Q: How does a small helical binder grip a surface where oily side chains lie among charged ones and exposed backbone? The target is a bacterial DUF11 domain-containing protein, possibly just one domain of it.

Target: MKKIMMLMLVFLATLLTYGQQPLELKIMAGADRPNTEPEQFYVLRITNIGSNNASFKISAKDKNCDGLSPEVQVPLAKRLLKKDKVSELNNTVLGSGDILNFYLKLSRNNNSLNNKWNCTEVKAVANNGTVLSNTILIKSLIPDPSKFN

Starting 93-residue minibinder: MSLKEKLFELMEKFIDAAVKLDDKALLAYFELAELADSYDDDEELEEFLEELEEVYEELKEKYEKEGSEEKLIFARQIFNYLKAKVRRKKARQ

In silico complex, binder last:
């Protein structure tokens, strides 16, 4: 009996350590608009699954798409927006158990970027650069809008 | 092959290729655009939208069971593209 209880406590402890990052970042919805349009919105959710307030900003940066050469990849302009789709999402504080939904807006920098790929890495970081969340990768295909209309 | 079966097959081809960053995604995208272009009158276009919605819901259920957020995103992308394309075509009638 006591050996079984000790094994259960160790097992429970290992389950608790799997969620070491205090913030959980998820894609809730993608592609509000056809990807032939110059702008695209992704609905993201960040949840504080830790026990303390978390102060963070969202980092969204171009990342090399694995297995693709540079000439078939393009950067996208990135804005982090509150749920009104207008106000910038800046450094913020999220209490334990709280949820924040927000938008990542990806925009084409020019219309000559046809049939290219973009990979965008998204994560939450503290002011000192510490990564506070899992990382998500958003893959975008940017088709020729004139060919698909 | 029925419209629903064609949509399911081609949309899956697009999604499966897109998550791999495979240029076959562009081919599937083009084939879907051509499929939508092959329909012209209001009744055909309305049927297209109905079948597209059904296929999209089936793909959503499938990818939710797989736990694939990437596939869900690409499914929504191609769904919104086709819906907007067909709606624009209907409005020109």
């Amino acid at each position: 009996m006591k050996k079984i209880m000790m094994l259960m406590l160790v097992f429970l402890a290992t389950l608790l350590t799997y969620g070491q990052q205090p913030l959980e970042l998820k894609i809730m919805a993608g592609a509000d608009r056809p990807n032939t349009e110059p702008e695209q919105f992704y609905v993201l959710r960040i949840t504080n699954i830790g026990s303390n307030n978390a102060s963070f900003k969202i980092s969204a940066k171009d990342k090399n798409c694995d297995g693709l050469s540079p000439e078939v990849q393009v950067p996208l302009a990135k804005r982090l927006l509150k749920k009104d789709k207008v106000s910038e999402l800046n450094n913020t504080v999220l209490g334990s158990g709280d949820i924040l939904n927000f938008y990542l807006k990806l925009s084409r920098n020019n219309n000559s970027l046809n049939n290219k790929w973009n990979c965008t890495e998204v994560k939450a970081v503290a002011n000192n650069g510490t990564v506070l969340s899992n990382t998500i990768l958003i893959k975008s295909l940017i088709p020729d809008p004139s060919k698909f209309n | 092959m029925s419209l629903k079966e064609k949509l399911f097959e081609l949309m899956e081809k697009f999604i499966d290729a897109a998550v791999k960053l495979d240029d076959k995604a562009l081919l599937a995208y083009f084939e879907l655009a051509e499929l939508a272009d092959s329909y012209d009158d209001d009744e055909e276009l309305e049927e297209f939208l109905e079948e597209l919605e059904e296929v999209y819901e089936e793909l959503k259920e499938k990818y939710e069971k797989e736990g694939s957020e990437e596939k869900l995103i690409f499914a929504r992308q191609i769904f919104n593209y086709l819906k907007a394309k067909v709606r624009r075509k209907k409005a020109r009638q």

A: It has to cover the oily patches without stranding polar groups away from water or a partner. Every structure and binding outcome discussed here is computed, not measured.

Q: The starting design is our incumbent, the one to beat. Its Ala18, in helix 1, only grazes target Trp117. Is the Ala18→Met candidate worse at binding?

A: No, it is predicted to be better, and becomes the incumbent. Met18 rests against target Trp117 and Leu141, although binder Phe30 loses target Lys147. The longer, flexible side chain probably fills hydrophobic space that alanine leaves empty.

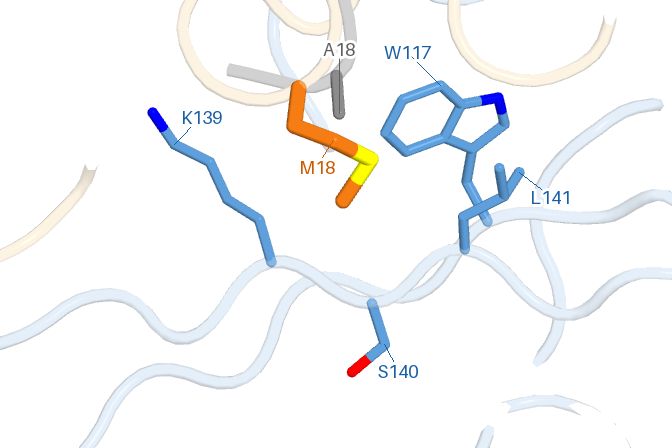
Ala18→Met beside target Trp117 and Leu141, with the old side chain gray, the new one orange and target residues blue. Throughout, dashed lines are the polar contacts of just the one model drawn; a bond that most other predictions lack is treated as absent in the text.

Q: The binder's loop residue Leu21 touches target Cys65, Leu68, Trp117, Cys119 and Lys139, while Leu26 in helix 2 meets target Asn115 and Leu141. How does Leu21→Met + Leu26→His look?

A: Poor; predicted binding deteriorates, so both leucines stay. Both positions keep their partners and His26 adds target Lys116, but binder Asn80 loses its hydrogen bond to the target backbone. Polar histidine may suit this spot badly, though either mutation could be responsible.

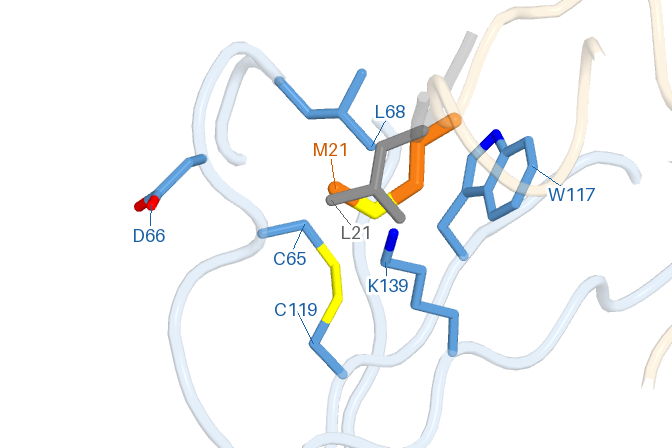
Leu21→Met among target Cys65, Leu68, Trp117, Cys119 and Lys139.

Q: Rank Leu26→Ile alone, at that same contact with target Asn115 and Leu141, against the incumbent. Which binds more strongly?

A: Neither; they look equivalent in the predictions, and leucine stays. Isoleucine reaches the same partners, suggesting that either branching pattern fits.

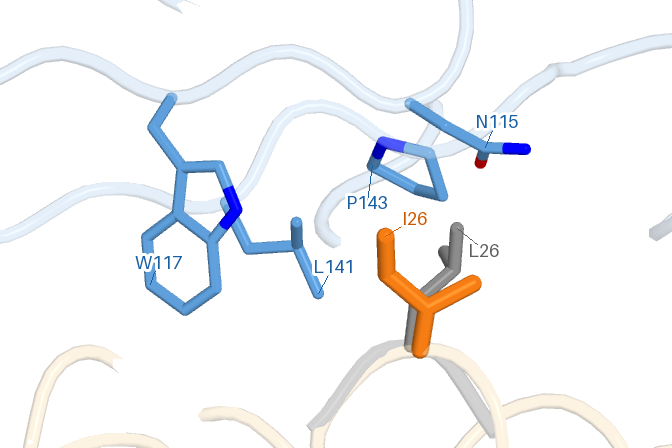
Leu26→Ile near target Asn115 and Leu141.

Q: Binder Phe74, in helix 4, lies against target Lys139. Is Phe74→His harmful or helpful?

A: Neither, by prediction, so the incumbent stands. Histidine hardly reaches the lysine, while contacts appear elsewhere, including binder Ile73 with target Ala29. The phenyl ring seems dispensable.

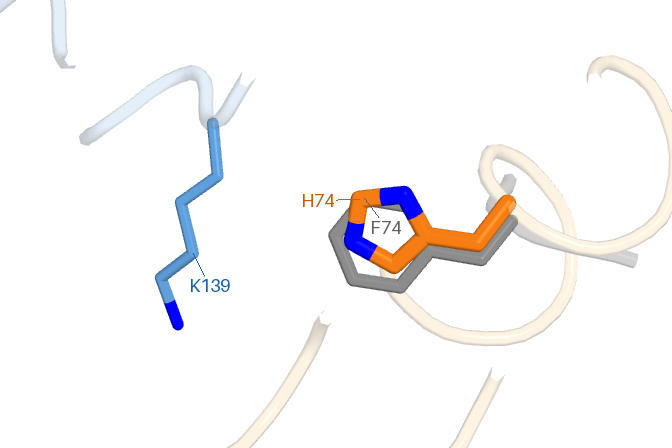
Phe74→His beside target Lys139.

Q: Glu70, on the same helix, leans on target Lys139 and forms a salt bridge with it. Is Glu70→Lys worse than the incumbent?

A: Yes, it is predicted to be far worse, and is discarded. No reliable bound arrangement emerges, so its contacts are unknown. Replacing attraction with repulsion between two lysines is the likely cause.

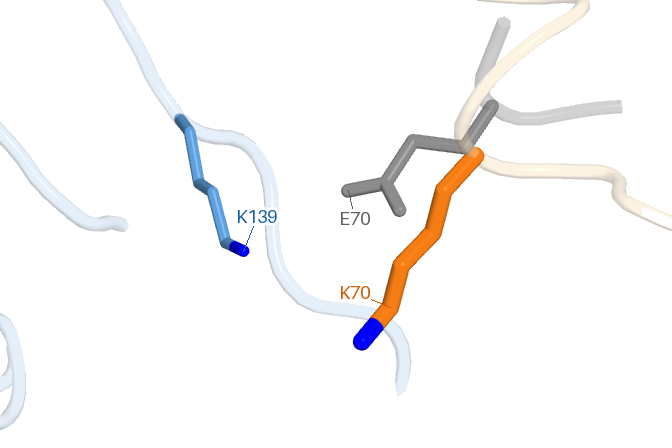
Glu70→Lys with target Lys139.

Q: Binder Phe30, in helix 2, touches target Phe148, and Asn80, in helix 4, hydrogen-bonds to the backbone of target Ala31. How does Phe30→Asn + Asn80→Val look?

A: Promising: predicted binding improves, making this the incumbent. Asn30 meets target Lys147, and Val80 sits against target Arg33 and Pro34. Binder Tyr29 and Tyr81 lose some packing, but binder Ala84 gains target Phe148, and binder Lys85 hydrogen-bonds to the backbone of target Lys147 and Phe148. Valine plausibly suits proline's nonpolar ring, though the credit belongs to the pair.

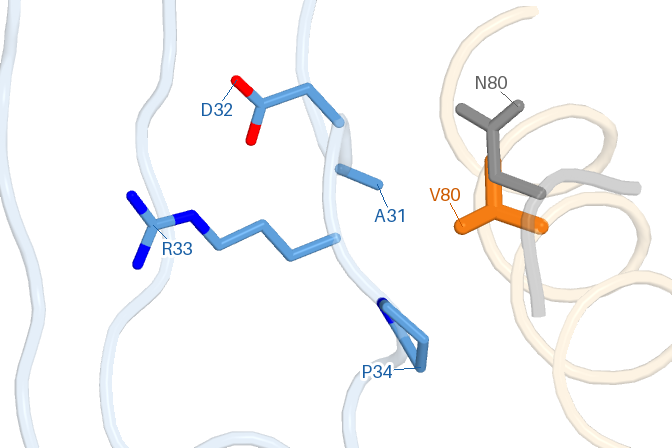
Asn80→Val beside target Ala31, Arg33 and Pro34.

Q: Binder Met18 covers target Trp117 and Leu141; Gln77, in helix 4, touches target Ala31 and hydrogen-bonds to target Tyr42. Which binds more strongly, Met18→Leu + Gln77→Ser or the incumbent?

A: The incumbent, by a wide predicted margin. Leu18 retains only the tryptophan, while Ser77 loses the hydrogen bond and merely brushes target Ala31 and Asn35. Both replacements may be too short, but their effects cannot be separated.

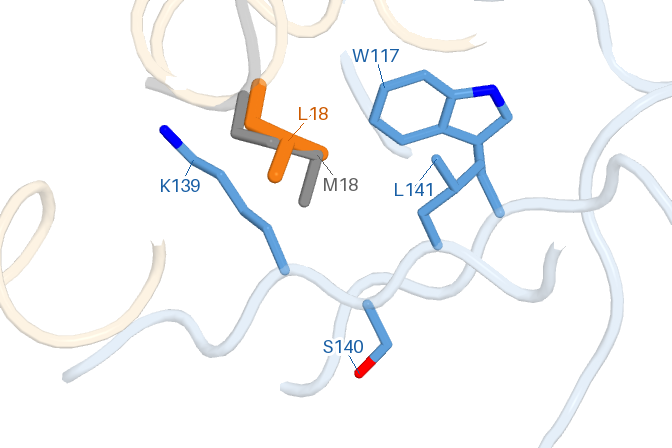
Met18→Leu near target Trp117 and Leu141.

Q: Binder Leu21 now nestles among target Cys65, Trp117, Cys119 and Lys139, with Val80 against target Arg33 and Pro34. Is Leu21→Phe + Val80→Leu harmful or helpful?

A: Apparently neither in the predictions, so it is not kept. Those contacts persist and Phe21 adds target Leu68, but binder Asp23 and Gln77 lose hydrogen bonds to target Trp117 and Tyr42, respectively. The gains and losses may cancel.

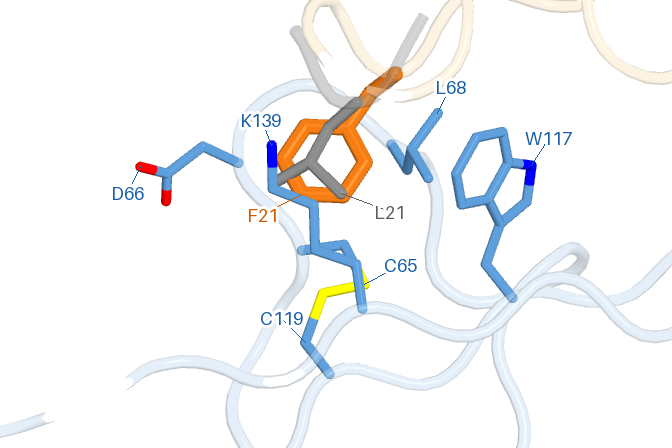
Leu21→Phe among target Cys65, Leu68, Trp117 and Cys119.

Q: Binder Tyr29, in helix 2, hydrogen-bonds to target Asn35 and touches target Leu141 and Pro143. Arg76, in helix 4, bonds to the backbone of target Gly30. Is Tyr29→His + Arg76→His worse at binding?

A: No, it is computed to be better, and takes over as incumbent. His29 keeps the hydrogen bond and both nonpolar partners, His76 contacts and hydrogen-bonds to target Asp32, and binder Ile73 gains target Ala29. Compact polar rings may fit these target loops better, although neither mutation is tested alone.

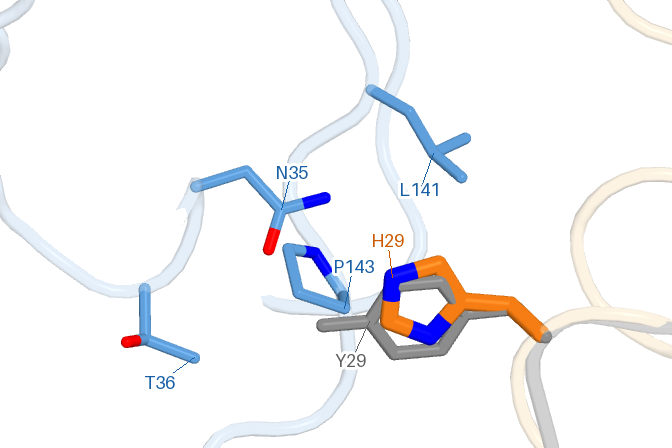
Tyr29→His near target Asn35, Leu141 and Pro143.

Q: Binder Glu69, in helix 4, just skims target Lys26 and Ile27. How does Glu69→Val look?

A: Unremarkable, with predicted binding unchanged, so glutamate stays. Valine only brushes target Ile27, probably too lightly to bury much surface.

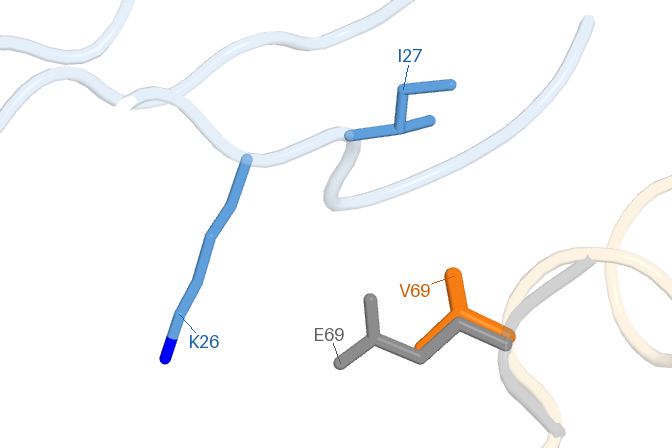
Glu69→Val near target Lys26 and Ile27.

Q: Binder Arg92, at the end of helix 4, scarcely reaches target Asn149. How does Arg92→Glu rank against the incumbent?

A: They are predicted to be equivalent, and the incumbent remains. Glu92 finds no lasting partner, and some helix 2 contacts with target Leu68 and Leu141 lapse without evident cost. Charge seems unimportant this far out.

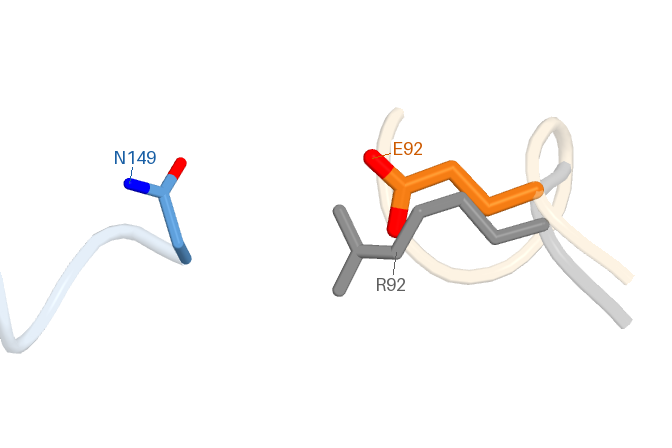
Arg92→Glu with target Asn149.

Q: In binder helix 4, Phe74 rests on target Lys139, while Arg88 touches target Phe148 and hydrogen-bonds to target Asn149. Does Phe74→Met + Arg88→Ser harm or help?

A: Neither, as modelled, and it is set aside. Met74 only grazes the lysine; Ser88 keeps the phenylalanine contact without the hydrogen bond. That bond may add little because water can replace it.

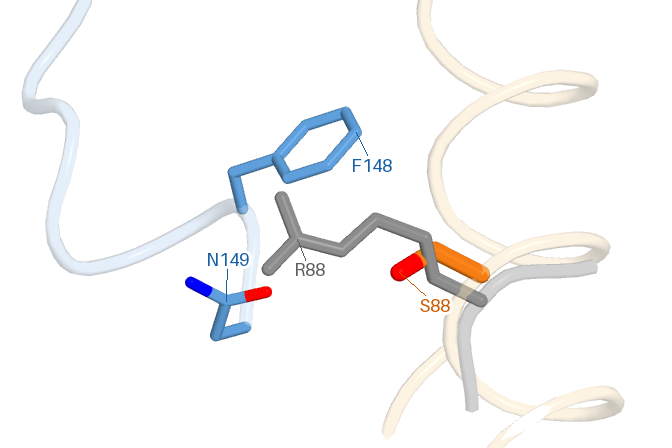
Arg88→Ser beside target Phe148 and Asn149.

Q: Arg92→Lys preserves the charge at that faint contact with target Asn149. Is this candidate worse?

A: No, predicted binding is equivalent, and arginine stays. Lysine makes the same glancing contact, again suggesting a peripheral position.

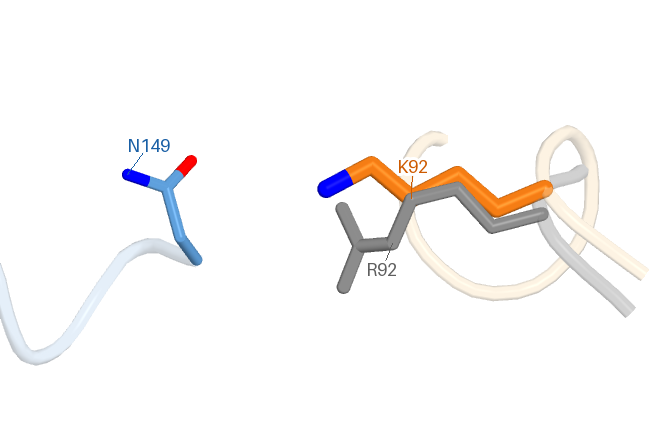
Arg92→Lys with target Asn149.

Q: How does Glu69→Asp look, shortening the side chain that skims target Lys26 and Ile27?

A: Unremarkable: computed binding holds level, so the incumbent stands. Asp69 forms a salt bridge with target Lys26, while binder Leu26 loses target Leu141. The two may offset each other, or an ion pair at the rim may be worth little.

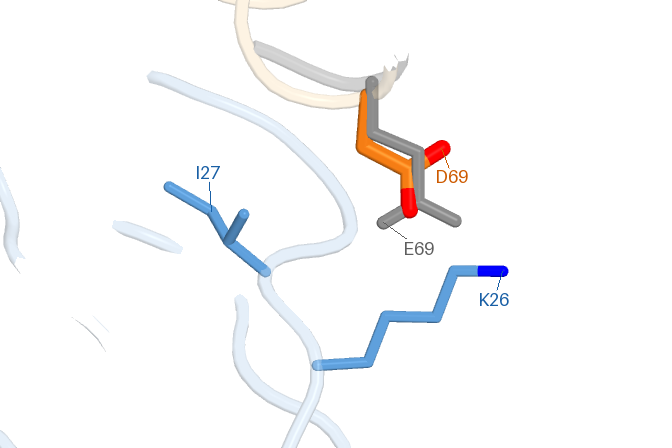
Glu69→Asp near target Lys26 and Ile27.

Q: Binder Met18 now lies across target Trp117, Lys139 and Leu141. Rank the reversal, Met18→Ala, against the incumbent.

A: The incumbent is predicted to bind more strongly, and is retained. Alanine hardly reaches target Trp117 and Lys139 and loses Leu141, though binder Gln77 picks up target Asn35. This supports the idea that methionine fills a gap.

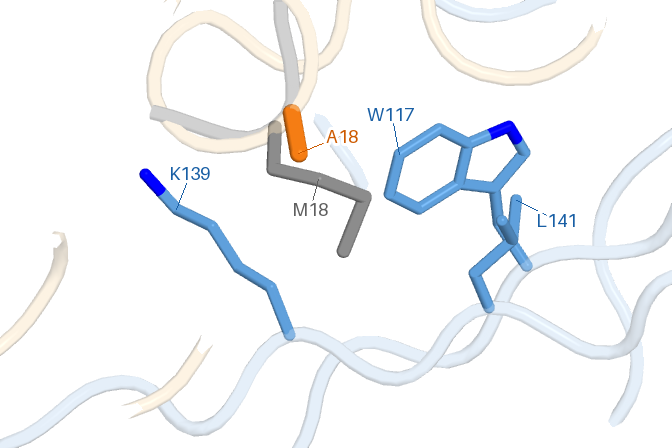
Met18→Ala beside target Trp117, Lys139 and Leu141.

Q: Binder Asp23, in helix 2, touches target Leu68 and hydrogen-bonds to target Trp117; Val80 meets target Arg33 and Pro34. Is Asp23→Leu + Val80→Tyr harmful or helpful?

A: Harmful, the predictions suggest, so it is dropped. Leu23 keeps the leucine contact but cannot make the hydrogen bond, and Tyr80 trades target Pro34 for Asp32. Either loss could matter, despite a new bond from binder Arg92 to the backbone of target Asn149.

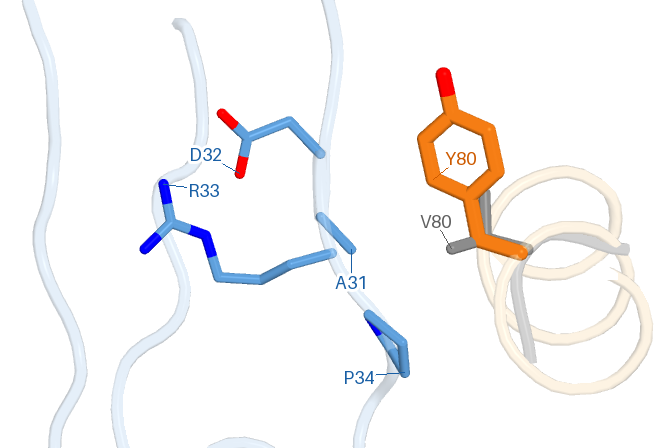
Val80→Tyr beside target Asp32, Arg33 and Pro34.

Q: Binder Leu21 occupies the patch around target Trp117 and Cys119, while Ile73, in helix 4, covers target Ile27, Ala29 and Gly30. Is Leu21→Tyr + Ile73→Met worse?

A: Yes, predicted binding is much worse, and neither mutation is kept. Tyr21 exchanges target Trp117 and Cys119 for Asp66 and Leu68, and Met73 leaves its partners for target Ile138. New bonds to the backbone of target Lys139 also suggest a shifted binder, which either mutation might cause.

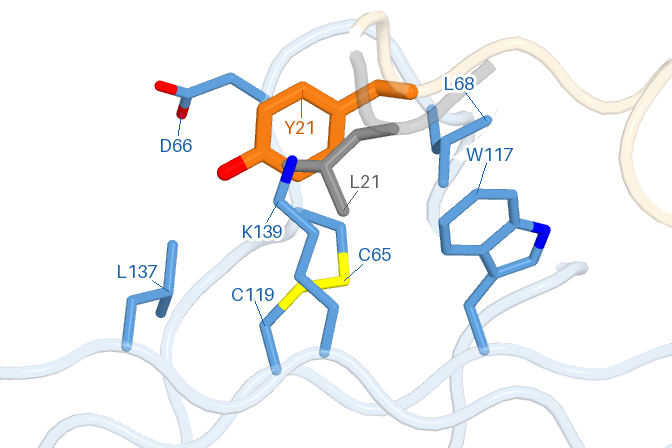
Leu21→Tyr among target Asp66, Leu68, Trp117 and Cys119.

Q: Binder Met18 and Leu21 both touch target Trp117 and Lys139. How does Met18→Tyr + Leu21→Trp look?

A: Very poor; predicted binding falls sharply, and the incumbent stays. Both positions keep their partners, Trp21 adds target Leu68, and Tyr18 hydrogen-bonds to the backbone of target Lys139 and Leu141. However, binder Asp23 and Ala25 both lose target Trp117, and Asp23 also loses target Leu68. The two large rings may wedge helix 2 away.

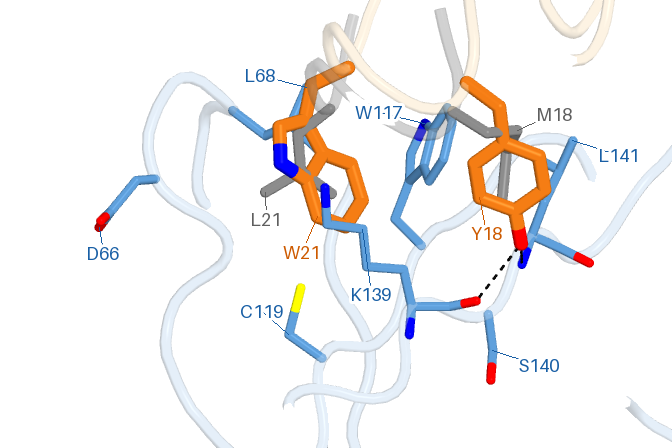
Met18→Tyr + Leu21→Trp around target Leu68, Trp117, Lys139 and Leu141.

Q: Which design comes out best overall?

A: The one carrying Ala18→Met + Tyr29→His + Phe30→Asn + Arg76→His + Asn80→Val. It is predicted to bind far better than the start, with a confidently modelled interface.

Final sequence: MSLKEKLFELMEKFIDAMVKLDDKALLAHNELAELADSYDDDEELEEFLEELEEVYEELKEKYEKEGSEEKLIFAHQIFVYLKAKVRRKKARQ

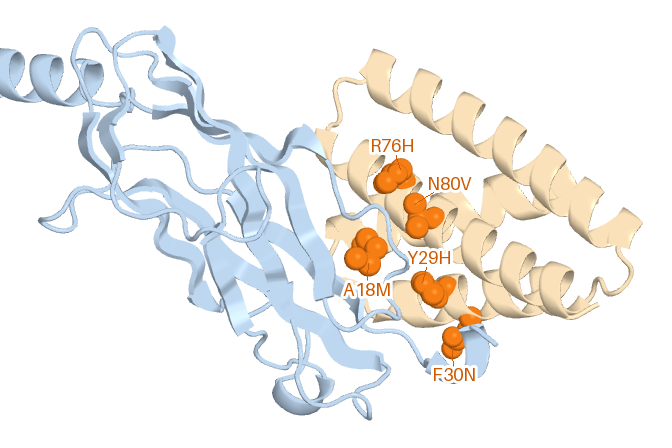
The final complex, with the target pale blue, the binder pale orange and side chains that differ from the start as orange spheres.

Q: So what does this target want from a binder?

A: The predictions favor well-fitted hydrophobic cover over target Trp117 and Leu141, and a negative charge facing target Lys139. Binder Met18 and Glu70 have the clearest support, since single mutations isolate them. Around them, binder Val19 bonds through its backbone to target Lys139, Leu21 and Asp23 engage target Trp117, and position 26 accepts leucine or isoleucine.

On evidence from paired mutations only, they also favor binder histidines at 29 and 76 for hydrogen bonds to target Asn35 and Asp32, Asn30 together with a modest aliphatic residue at 80, and keeping Ile73 and Gln77. Binder positions 69, 74, 88 and 92 tolerate the changes tried. The predictions argue against a positive charge at 70, a shorter side chain at 18, and bulky aromatics at both 18 and 21, even when those rings make new contacts.